# A minibinder on the helix and loop of a DUF302 protein

The surface this minibinder covered was a helix rich in acidic residues and the valine-bearing loop after it, on a DUF302 domain-containing protein from Hyphomicrobiales. Nothing here was measured: every structure and every effect is a prediction.

Target sequence: MKRFLQSATILASAWFGLVSAAAQADVTTYTVSAEFTDVMGDLEDGVVNRGYVVDYRGRIGEMLKRTSEDVGGAKPLYRNAEFIQFCSAVISRRAMEADIGNIAYCPYILFGYETEEKPGEVTIGFRRLPDGMGRDDVNDLLDEIAKDAAGK

Starting binder, 68 residues: DDELEDDIFRYLRRKYPGARSLLNFYYRLRRDPEMYDDNPDYIYRHYRRRFGVDEDDFYSGYDYYRNQ

The binder approached with its helices 2 and 3 and the loop between them. All edits were to the binder, and each mutant was made from the running best and compared with it.

## Helices 2 and 3 against the target

The first mutant combined Ile43Val, Arg50Gln and Phe51His in helix 3. Ile43 had rested on target Val48, Phe51 had grazed target Asp45, and the binder's Arg50 had formed salt bridges with target Asp42 and Asp45. Computed binding went down. Val43 kept its contact and His51 hydrogen-bonded to target Asp45, but Gln50 only brushed the surface. Losing a positive charge beside two carboxylates probably outweighed the gains.

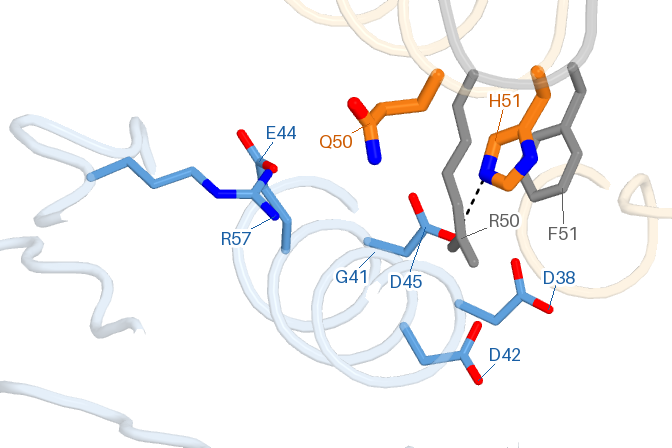
Arg50Gln and Phe51His near target Asp42 and Asp45, with old side chains gray, new ones orange and target residues blue. Only one of the repeated predictions is pictured each time, with dashes for its possible hydrogen bonds; some don't hold up in repeat predictions, and the text doesn't count them.

Ser21Ala removed a helix 2 hydroxyl that bonded to target Asp45, while Tyr42Ile replaced a helix 3 ring lying on target Val53. The pair was predicted to be very damaging. No reliable complex emerged, and either loss could have been responsible.

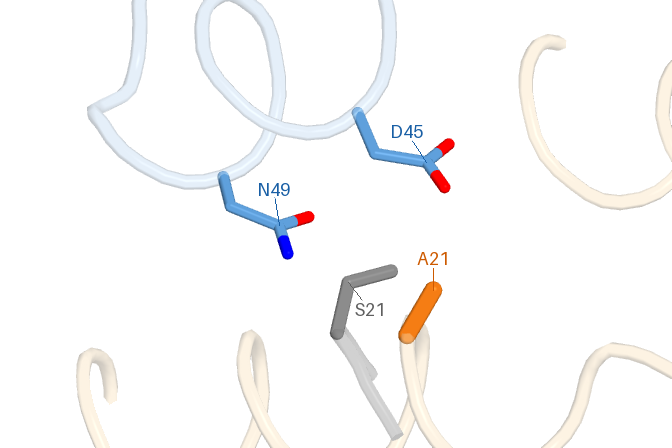
Ser21Ala beside target Asp45 and Asn49.

Ser21Gly, on its own, removed that serine's side chain and its bond to target Asp45. Predicted binding was much stronger, making this the running best. The Gly21 backbone hydrogen-bonded to target Asn49, as did binder Tyr47, and binder Tyr42 bonded to the backbone of target Val54. Glycine may have let the helices settle more snugly, though these bonds cannot be the whole explanation, since the first mutant had also formed them.

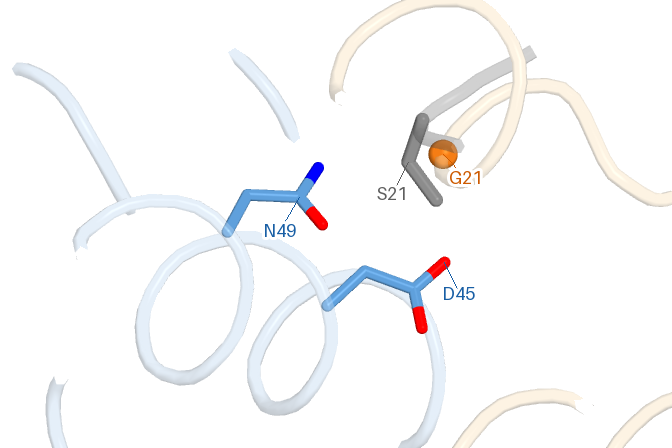
Ser21Gly with target Asp45 and Asn49.

Phe25Met and Tyr42Phe came together. Phe25, in helix 2, had leaned on target Asn49, and Tyr42 had covered target Val48 and Val53 while bonding to Val54. The combination was predicted to be harmful. Both replacements still packed against the target, but phenylalanine has no hydroxyl to offer the Val54 backbone, a plausible cost.

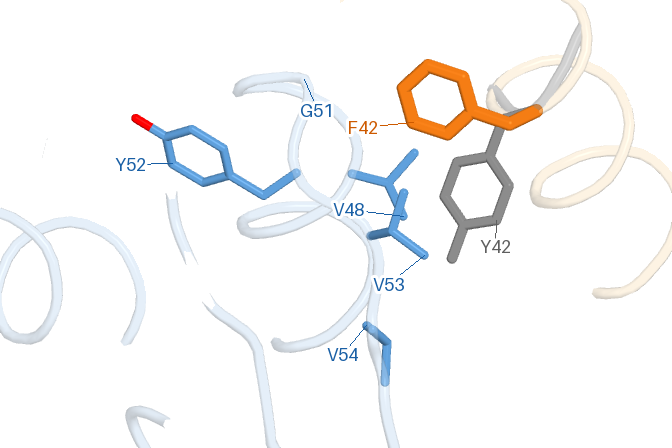
Tyr42Phe among target Val48, Val53 and Val54.

Asp6Gly changed a loop residue with no lasting target contact. It was predicted to be neutral and was not kept. The glycine touched nothing either.

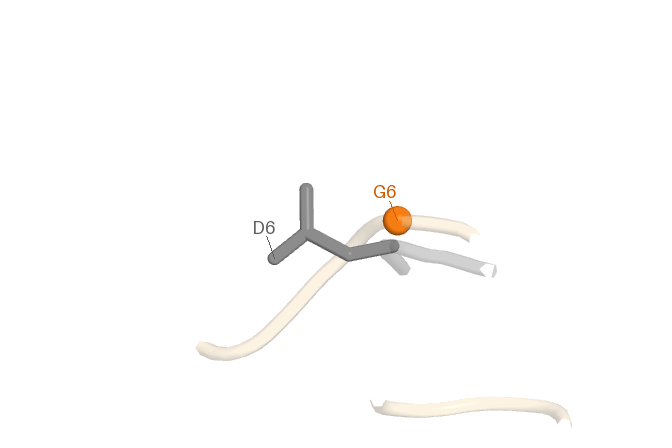
Asp6Gly, with no target residue near enough to draw.

Gly21Thr put a side chain where only backbone had met target Asn49, and Tyr42Phe again removed the hydroxyl bonded to target Val54. Predicted binding was weaker. Thr21 kept the backbone bond and added one to target Asp45, but binder Arg28 and Ile43 lost their packing on target Asn49 and Val48, respectively. Extra bulk or the missing hydroxyl could have been the cause.

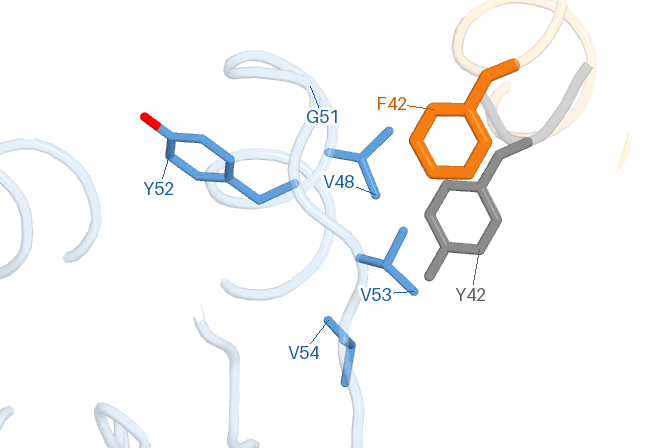
Tyr42Phe beside the target stretch from Gly51 to Val54, and Val48.

## Around target Asn49 and Asp45

Phe25Arg swapped the ring on target Asn49 for a flexible, charged chain. Computed binding fell sharply, and the binder had no convincing placement. Arginine probably made a poor substitute for that flat packing surface, and the target's nearby Arg50 may have repelled it.

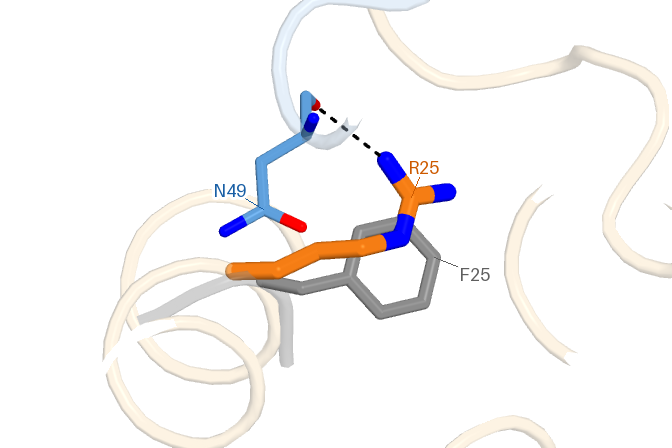
Phe25Arg next to target Asn49.

Asn24Asp altered a helix 2 residue that just reached target Asn49, and Ser60Arg altered a helix 4 residue away from the interface. Together they were predicted to be beneficial, and both entered the running best. Asp24 hydrogen-bonded to target Asn49, a natural pairing of carboxylate and amide. Arg60 made no steady contact, so the new bond was the likelier reason, although neither edit was tried alone.

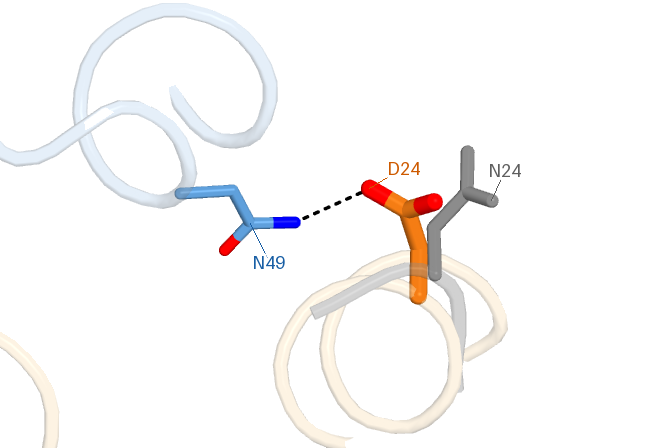
Asn24Asp facing target Asn49.

Arg50Tyr replaced the binder arginine that paired with target Asp42 and Asp45 and bonded to the backbone of target Asp38 and Gly41. This was predicted to be highly deleterious. No dependable pose remained, presumably because an uncharged ring could not replace the salt bridges.

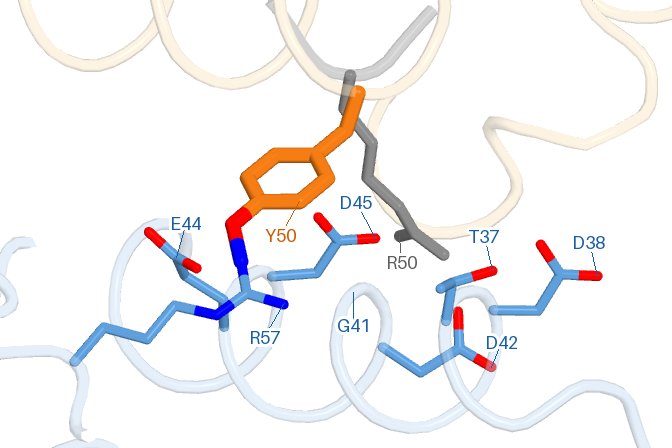
Arg50Tyr amid target Asp38, Gly41, Asp42 and Asp45.

The noncontacting edit Asp6Gly was next paired with Tyr47Phe in helix 3, where the tyrosine had packed on target Asp45 and bonded to target Asn49. Computed binding went down. Phe47 hardly reached either residue. Since Asp6Gly had been neutral earlier, the lost hydroxyl was the probable cause.

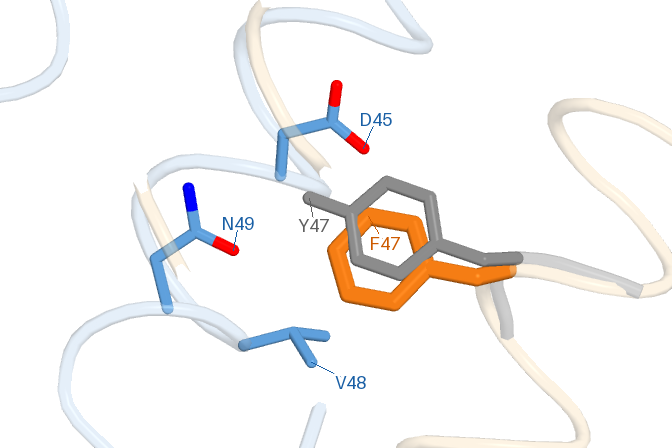
Tyr47Phe near target Asp45, Val48 and Asn49.

## The binder's loop and its flanking helices

Asp6Gly appeared again with two edits in the loop between helices 2 and 3, Met35Lys and Asn39Ile. Met35 had skimmed the target's Arg50, while Asp6 and Asn39 had no steady partner. The trio was predicted to be advantageous, and all three were carried forward. Lys35 hydrogen-bonded to the backbone of target Arg50, and Ile39 packed on target Gly51, whose lack of a side chain leaves room for a nonpolar neighbor. Either or both may have helped.

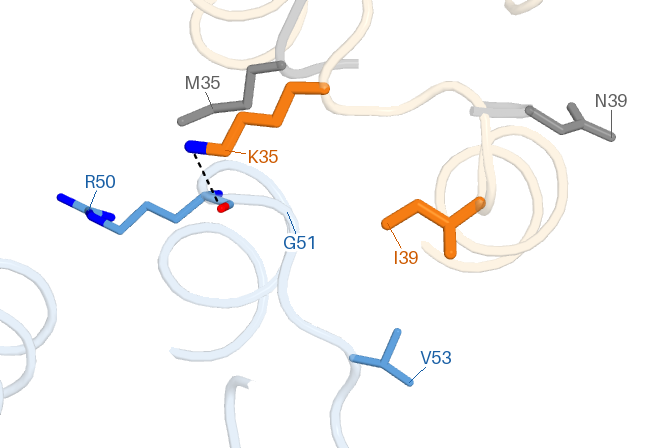
Met35Lys and Asn39Ile beside target Arg50, Gly51 and Val53.

Arg28Trp, Tyr36His and Tyr47Gln changed three neighbors of target Asn49. Arg28, in helix 2, had lain against it and target Arg50, while loop residue Tyr36 had bonded to its backbone and Tyr47 had also hydrogen-bonded to it. Predicted binding was far weaker, with no trustworthy pose. Disturbing so much of one cluster was probably too costly.

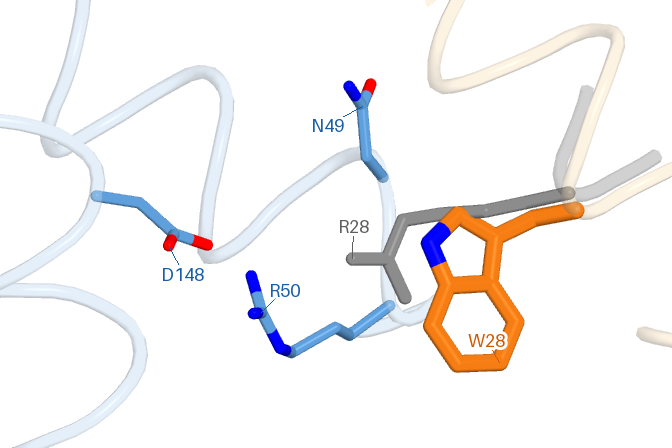
Arg28Trp laid onto the earlier design's pose, near target Asn49, Arg50 and Asp148.

Arg28Glu reversed a positive charge close to the target's own Arg50, and Phe51Tyr added a hydroxyl to the ring grazing target Asp45. Computed binding dropped steeply. Tyr51 bonded to target Asp45, but Glu28 found no steady partner, and binder Asp24 and Lys35 lost their hydrogen bonds. The arginine's packing may have mattered more than its apparent charge clash.

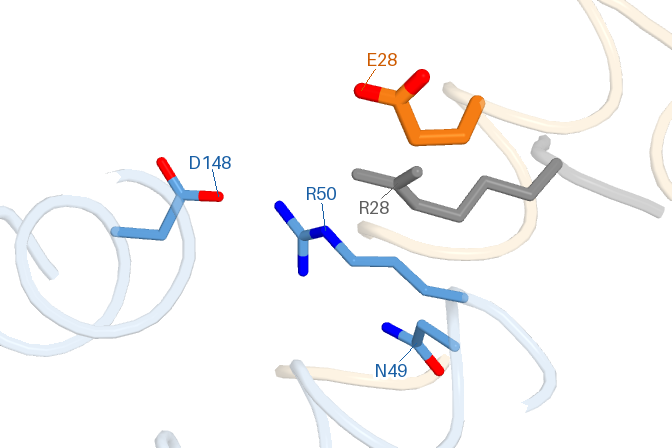
Arg28Glu with target Asn49, Arg50 and Asp148.

Arg28Lys kept the charge of the side chain lying on target Asn49 and Arg50, while Tyr47Leu replaced the ring bonded to target Asn49. The two were predicted to be severely harmful, leaving no credible complex. Leucine could not supply that bond, and lysine may have packed less well than arginine.

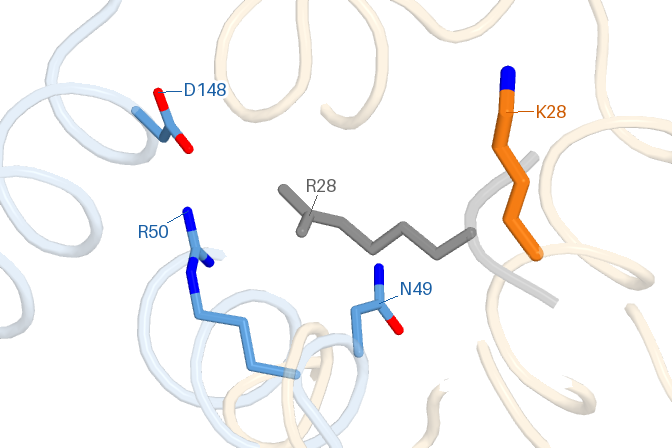
Arg28Lys placed on the earlier design's pose, beside target Asn49, Arg50 and Asp148.

## The target's valines and aspartates

Tyr42Met, Ile43Arg and Arg50Asn changed helix 3 residues that had covered target Val53 and Val48 and paired with target Asp42 and Asp45. Predicted binding was much weaker, and the pose became uncertain. The edits put a charge against a valine and took one from the aspartates, both likely mismatches.

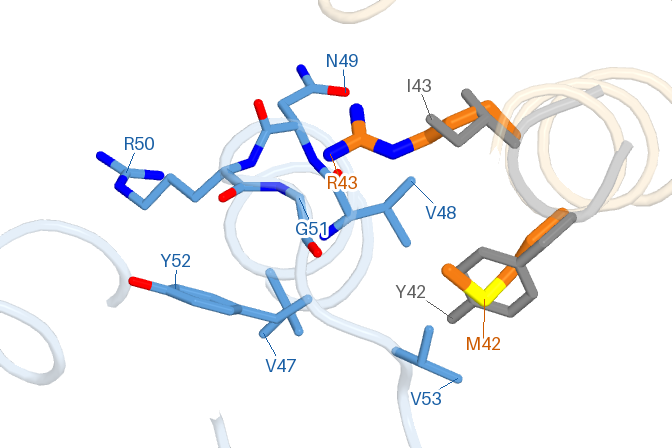
Tyr42Met and Ile43Arg overlaid on the earlier design's pose, near target Val48 and Val53.

Gly21Asp and Lys35Arg replaced residues bonded to target Asn49 and the target Arg50 backbone, respectively. This mutant was predicted to be strongly deleterious and gave no reliable arrangement. A carboxylate crowded beside target Asp42 and Asp45 was the more obvious suspect, though it was not tested alone.

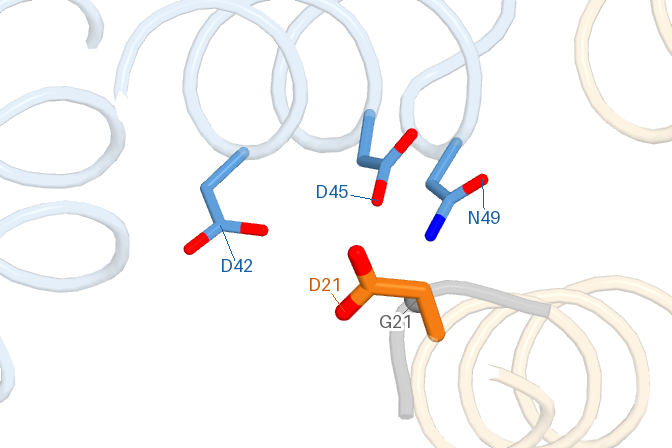
Gly21Asp set onto the earlier design's pose, by target Asp42, Asp45 and Asn49.

Phe25Glu, Tyr47Leu and Phe51Trp changed three rings: the first had packed on target Asn49, the second had bonded to it, and the third had brushed target Asp45. Computed binding went far down, with no convincing pose. Lost packing, a lost hydroxyl and added negative charge near an acidic helix could all have contributed.

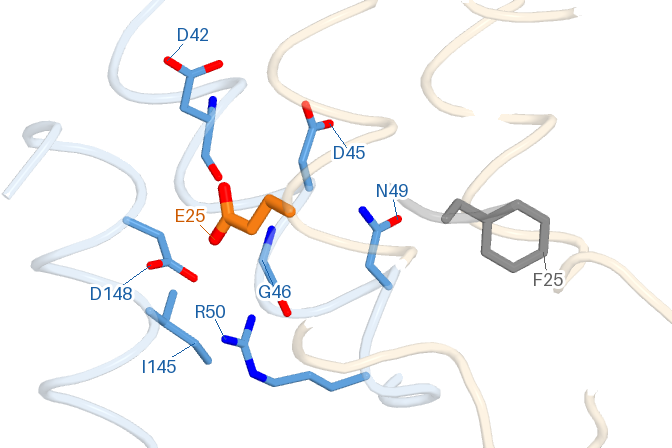
Phe25Glu laid onto the earlier design's pose, near target Asp45, Asn49 and Arg50.

## What this target wants from a binder

The overall best carried Asp6Gly, Ser21Gly, Asn24Asp, Met35Lys, Asn39Ile and Ser60Arg. Its interface was confidently modelled, and its predicted binding was much stronger than the starting design's.

Final binder: DDELEGDIFRYLRRKYPGARGLLDFYYRLRRDPEKYDDIPDYIYRHYRRRFGVDEDDFYRGYDYYRNQ

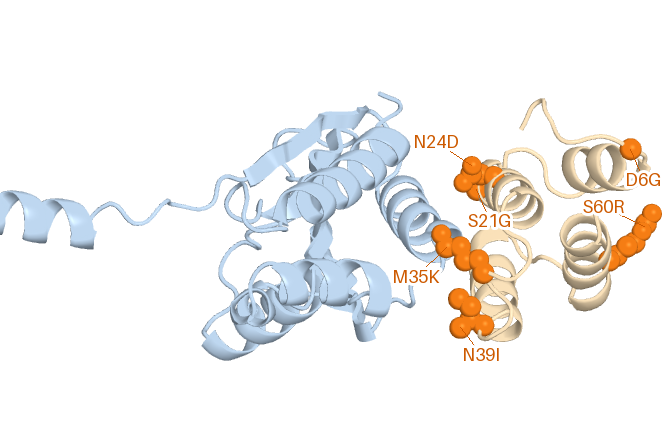
The final complex, with the target pale blue, the binder pale orange and side chains that differ from the start as orange spheres.

The predictions favored surrounding target Asn49, with glycine at binder position 21, hydrogen bonds from Asp24, Tyr36 and Tyr47, and packing from Phe25 and Arg28. Target Asp42 and Asp45 were best met by the binder's Arg50, with His46 also bonding to Asp45. The target's valines suited binder Ile43 and Tyr42, whose hydroxyl reached the backbone, and the loop beginning at target Gly51 was well flanked by binder Lys35 and Ile39.

The clearest things to avoid, from single edits, were arginine at binder position 25 and tyrosine at 50. Combined edits also argued against adding a side chain at 21, removing the hydroxyls at 42 and 47, or replacing Arg28 just because it sat near another positive charge.